The starting design was a 123-residue nanobody (VHH), modelled with its CDR3 lying along a strand of a DUF2917 family protein from Betaproteobacteria.

Target sequence: MSTCREMTLRDGEILSLSHARGREITVLAGRLWITEEASNDDVWLEAGQHANLSGDGLAVIESVGASCVEIH

Starting nanobody, numbered sequentially along the chain: QVQLVESGGGLAQAGGSLRLSCAASGRIDSTYLMAWFRQPPGKEREFVAAGTLSGDRTYYADSVKGRFTISRDNAKNTVYLQMNSLKPEDTAVYYCAAAEFAIVSRPEYYDYWGQGTQVTVSS

Here is the predicted structure of the unmutated complex.
Amino acid sequence: MSTCREMTLRDGEILSLSHARGREITVLAGRLWITEEASNDDVWLEAGQHANLSGDGLAVIESVGASCVEIH
Amino acid sequence: QVQLVESGGGLAQAGGSLRLSCAASGRIDSTYLMAWFRQPPGKEREFVAAGTLSGDRTYYADSVKGRFTISRDNAKNTVYLQMNSLKPEDTAVYYCAAAEFAIVSRPEYYDYWGQGTQVTVSS
């Protein structure tokens, strides 16, 4: 993907998301490391993958390399 | 909905310390991201530090890491910025900001802002 029109994260940038439950993260390019407040299990997403956030607190999404992400 | 009020700015000498406070009121809960940004003279606003009101997560710009500490008082919905080992390049207007959804280092993602407090560090 040569151009990202959704949300672009630079290497190491952090996206913080309150009240994450019910949101879906889709990786269009790059790789994300996701943690949720109530769980400390890591979720790794690569391009073409998605995850549904299930915690009703804080989600923290870290970009590994440059990433293009879609959040619903 | 959310009001932010900064205090604690002022004049310090290089190597000195200041403590900034940001009191939040309105519809805010422990999952909000609270951040400090600063605007040096003639420059754009830049990220300094951020943390959640829960206190579980903190983030720092490289230029302040090890010198500044963000902390909080849950009972008062207040965040603090302890500024140690101050340098003349820390001179700026410091702003408190809050968001439910933000790329932490990017000011355009923050919905609520205080009026700012001047910090001046003399050599």

In CDR3, E100, A102 and V104 paired backbone to backbone with target S18, S16 and I14. Binder F101 lay against target M7, L15, L17 and I71, while I103, R106 and Y109 also reached the target. CDR1 sat by target S18 and H19, and CDR2 faced target I14, T35, E37, L58 and V60. Every structure was predicted and every effect came from comparing computed interfaces, so nothing was measured. Each candidate was built on the best design so far, the baseline, and judged against it.

The first candidate, A102S in CDR3, underperformed in silico. Serine kept the backbone hydrogen bond with target S16, and binder T31 gained contact with target H19. The new hydroxyl found no partner on the target, so it may have added polarity without compensation.

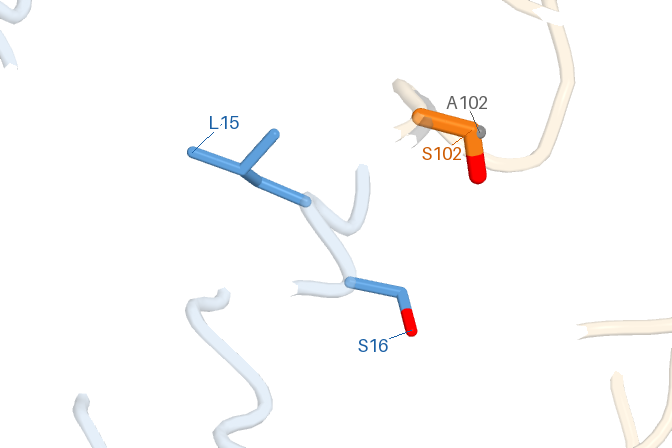
A102S beside target L15 and S16, with the old side chain in gray, the new one in orange and target residues in blue. Only one of the repeated predictions is pictured each time, with dashes for its possible hydrogen bonds; the text counts only contacts that most of the models share.

Combining T52E in CDR2 with I103V in CDR3 was predicted to be damaging. E52 stayed against target L58 and added a hydrogen bond to target S16. The shorter V103 still met target L9 and E13 but no longer reached M7, and binder T31 lost target G57. Reduced packing may have outweighed the new bond, though the substitutions could not be judged separately.

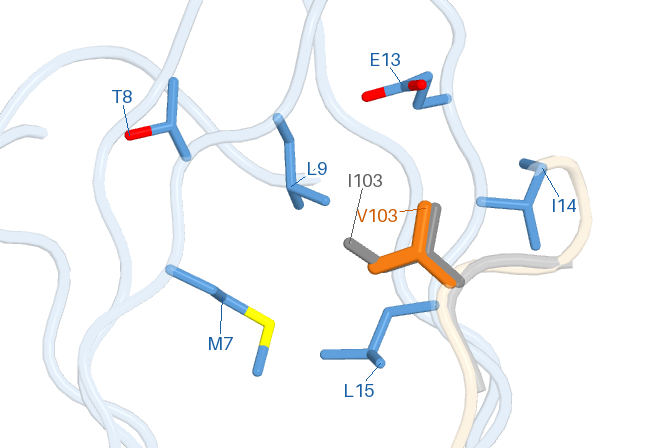
I103V with target M7, T8, L9, E13, I14 and L15.

A candidate carrying T52K and the CDR3 substitution Y109R underperformed by a wide margin in silico. In the baseline, T52 rested on target L58 and Y109 on target M7. Long, charged side chains plausibly suited these nonpolar partners poorly, but the complex could not be modelled reliably, leaving the cause open.

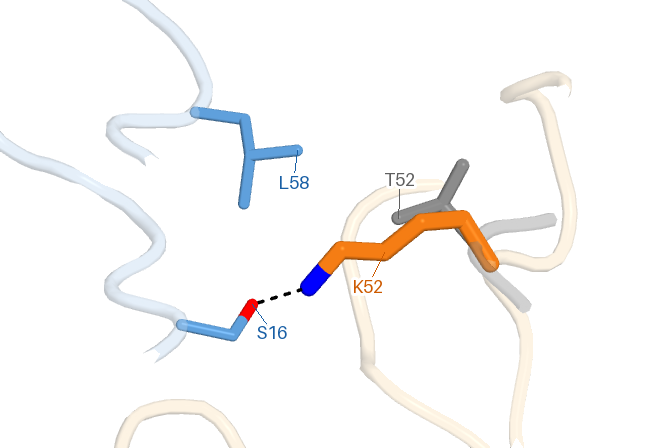
T52K with target S16 and L58.

D56S in CDR2, together with S105T in CDR3, was predicted to be advantageous. D56 had placed a negative charge near target E37, and serine replaced that likely repulsion with a hydrogen bond to the same glutamate. Position 105 only grazed target E13 before and after. Charge relief was a plausible explanation, although neither substitution was tested alone. Both entered the baseline.

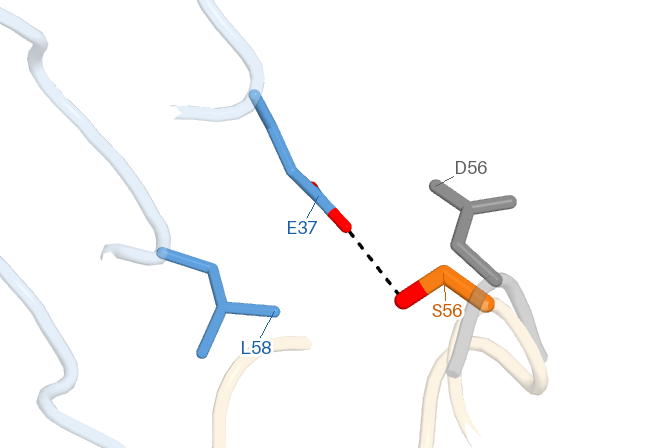
D56S with target E37 and L58.

Y109W was predicted to be tolerated, with no appreciable change. Tryptophan lay against target M7 as tyrosine had, suggesting that either aromatic ring could cover the methionine. The baseline kept Y109.

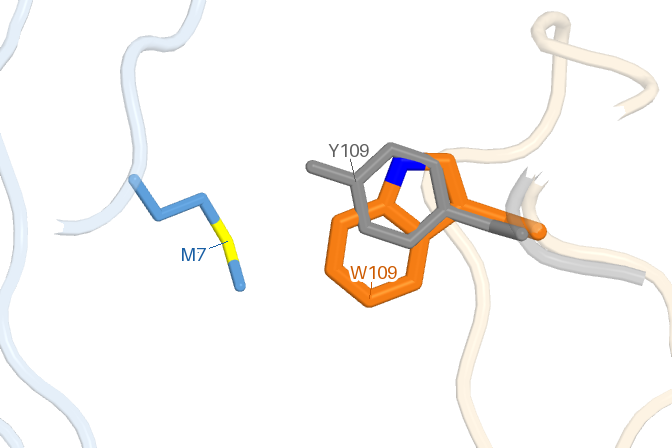
Y109W with target M7.

With M34I in CDR1, the design outperformed the baseline in silico. Neither side chain made steady contact with the target, although binder F101 gained contact with target R23. A branched side chain within the nanobody might have altered how the loops were supported, but the contacts offered no direct explanation. M34I was carried forward.

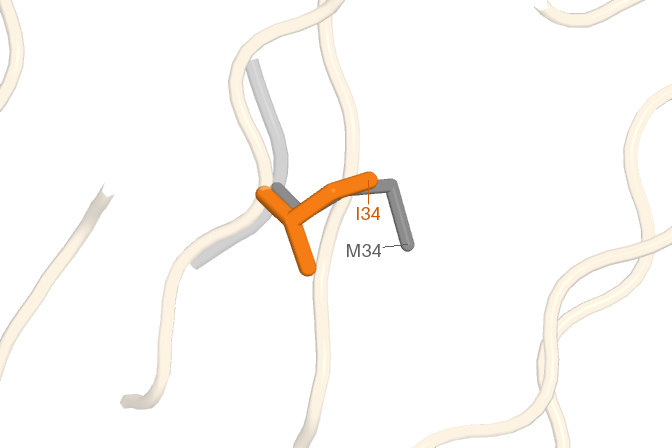
M34I, with no target residue close enough to be drawn.

The CDR2 substitution Y59K was predicted to be severely damaging. Tyrosine had rested against target I14, whereas lysine only brushed G12 and I14. In CDR1, D29 lost its hydrogen bond to target H19, and T31 lost a hydrogen bond and packing with target S18. New bonds from binder R57 to target T35 and binder E100 to target H19 apparently did not compensate. The ring may have helped seat the whole nanobody.

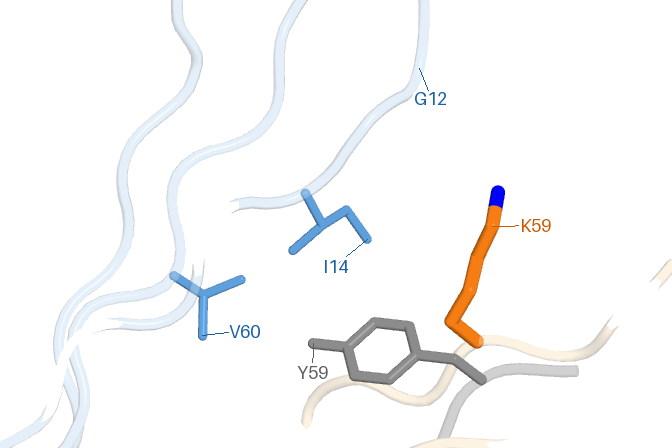
Y59K with target G12, I14 and V60.

Y59G paired with R106W in CDR3 underperformed badly in silico. The pair removed both the ring on target I14 and the arginine that had bonded to target E13 and the T8 backbone. No dependable placement of the nanobody emerged, and either loss could have contributed.

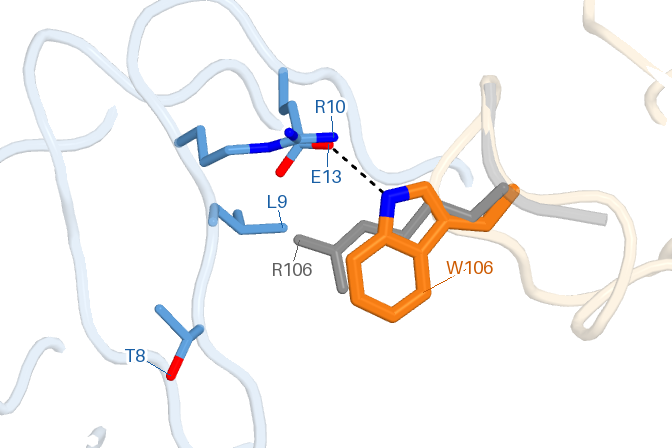
R106W with target T8, L9, R10 and E13.

For T105F, the predicted effect was strongly damaging. Threonine had scarcely reached target E13, while phenylalanine settled against target I14. Binder S56 also gained packing against target E37, but E100 lost its packing with target S18 and F101 with target R23. The bulky ring may have gained its contact at the expense of the fit elsewhere in CDR3.

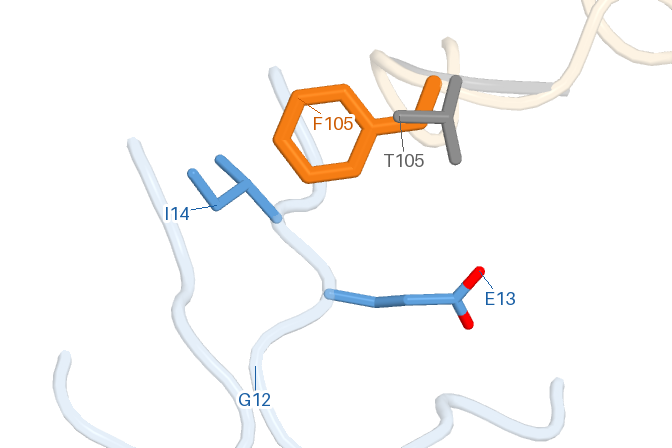
T105F with target G12, E13 and I14.

The candidate with R57K in CDR2 and A102G greatly underperformed in silico. In this baseline, R57 formed a salt bridge with target E37 and lay against V60. Lysine retained the charge but neither contact, only skimming target T35 and E62. G102 kept its backbone pairing with target S16 and added a bond there, and binder T52 picked up target E37, yet CDR1 lost hydrogen bonds to target S18 and H19. This suggested a shifted interface, attributable to neither substitution alone.

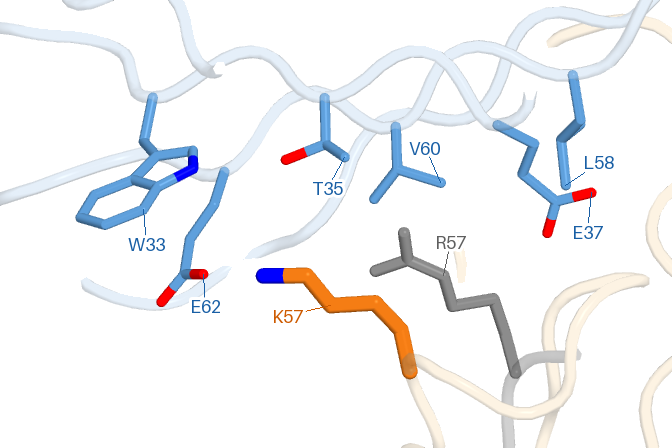
R57K with target W33, T35, E37, L58, V60 and E62.

Y109W, tried again on the baseline containing I34, was predicted to be tolerated and essentially neutral. The larger ring still contacted only target M7, and it was not adopted.

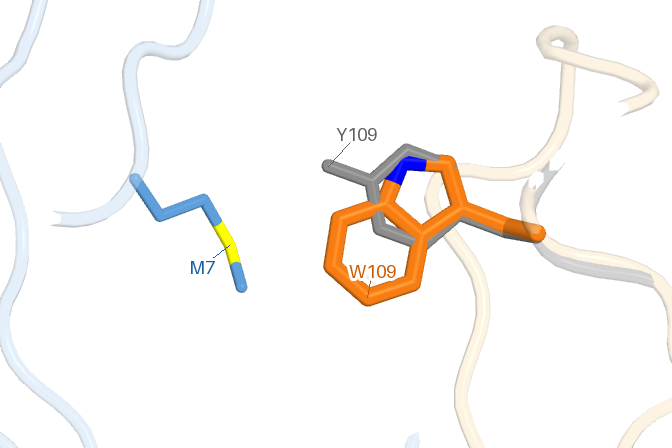
Y109W beside target M7.

On its own, R106G was predicted to be highly damaging. Arginine had supplied a salt bridge to target E13 and a hydrogen bond to the target T8 backbone, despite the like charge of target R10 nearby. With glycine, the nanobody could not be placed with confidence. Those polar contacts probably anchored CDR3, although added backbone flexibility could also have mattered.

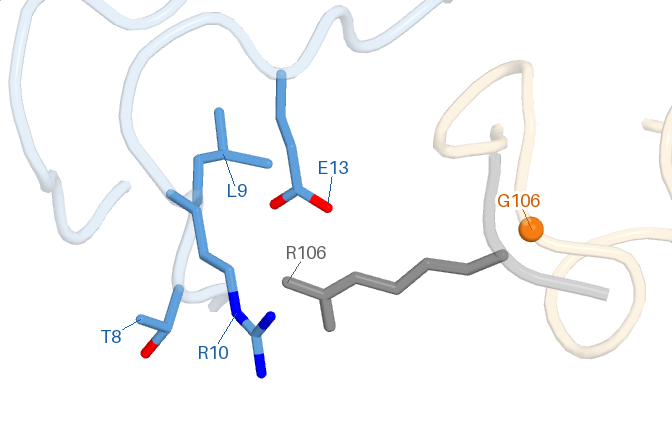
R106G with target T8, L9, R10 and E13.

Together, S56K and Y59F underperformed sharply in silico. K56 exchanged the hydrogen bond with target E37 for one to the target S39 backbone, while F59 remained on target I14. Binder T52 gained contact with target E37 and T31 with target H19, but CDR1 lost hydrogen bonds to target S18 and H19 and contact with G57. The longer lysine, the missing tyrosine hydroxyl or both may have repositioned the nanobody.

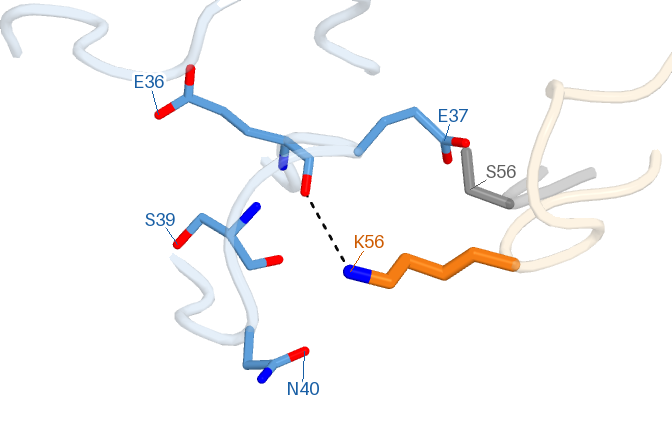
S56K with target E36, E37, S39 and N40, the old binder laid onto the new pose.

Y32W in CDR1 outperformed the baseline in silico and was kept. Both rings made only glancing contact with target S18, so the contacts did not explain the gain. Better support for the neighbouring loops was one possibility.

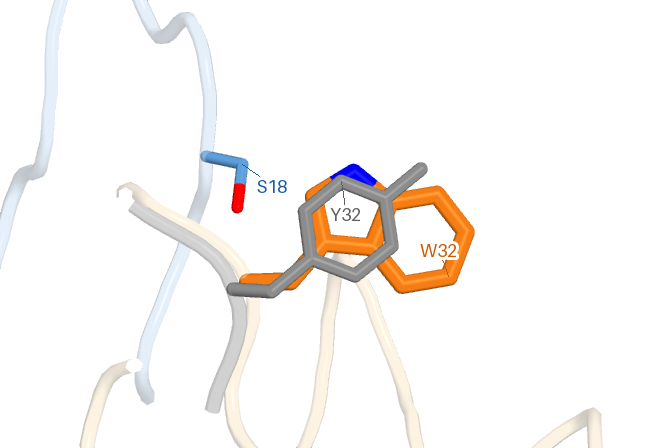
Y32W with target S18.

V104I in CDR3 was predicted to be damaging. Isoleucine preserved the backbone bond and packing with target I14 and also reached S16, but binder E100 lost its packing against target S18. The extra carbon may have crowded the paired strands.

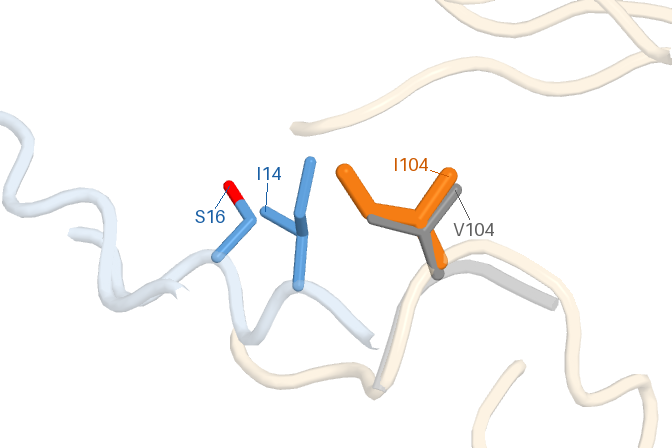
V104I with target I14 and S16.

The I103A candidate underperformed in silico. Isoleucine had fitted against target M7, L9 and E13, whereas alanine only lightly met E13, I14 and L15. A methyl group was probably too small to cover this largely nonpolar patch.

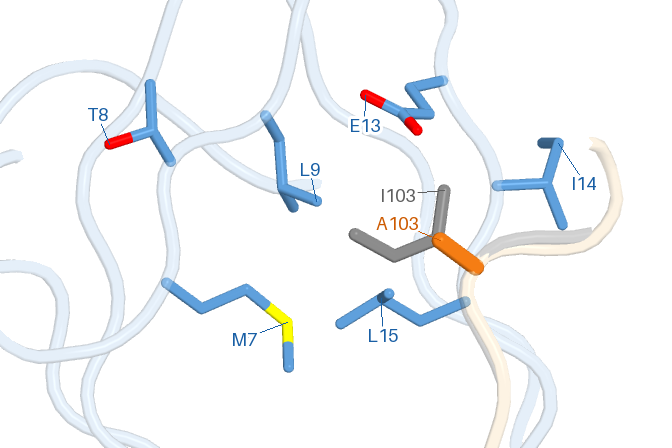
I103A with target M7, T8, L9, E13, I14 and L15.

The best design overall carried Y32W, M34I, D56S and S105T. It far outperformed the starting nanobody in silico, and its interface was predicted with confidence.

Final sequence: QVQLVESGGGLAQAGGSLRLSCAASGRIDSTWLIAWFRQPPGKEREFVAAGTLSGSRTYYADSVKGRFTISRDNAKNTVYLQMNSLKPEDTAVYYCAAAEFAIVTRPEYYDYWGQGTQVTVSS

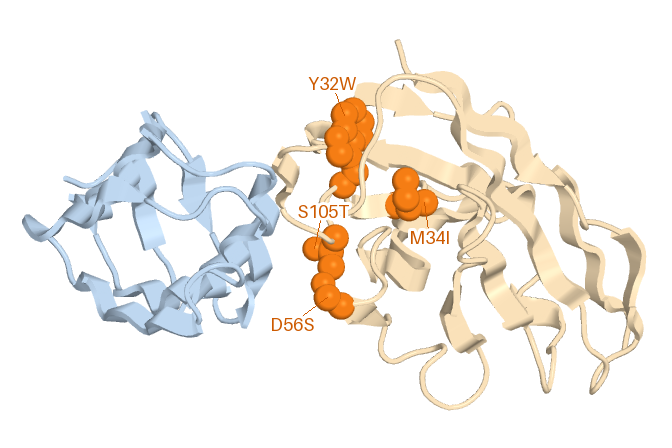
The whole final complex, with the target in pale blue, the binder in pale orange and the side chains that differ from the start as orange spheres.

Against this target, the predictions favored a CDR3 whose backbone paired with the target strand from I14 to S18. Alanine suited binder position 102 and valine 104, with a large nonpolar side chain at 103 and arginine at 106 facing target E13. Binder F101 covered a hydrophobic patch but was never varied, and either tyrosine or tryptophan served at 109. In CDR2, the favored arrangement had T52 on target L58, Y59 on target I14, and a small, neutral hydrogen-bonding residue at 56 joining R57 at target E37. In CDR1, it kept D29 and T31 bonded to target H19 and S18, with W32 and I34 preferred despite little direct contact.

The predictions disfavored removing the binder's R106 side chain, trimming I103 to alanine, replacing Y59 with lysine, enlarging A102 or V104, and placing a bulky ring at 105. Charged residues at 52 and lysine at 56 or 57 also fared poorly, though only tested in pairs. A new local contact generally brought no predicted benefit when contacts around target S18 and H19 were lost with it.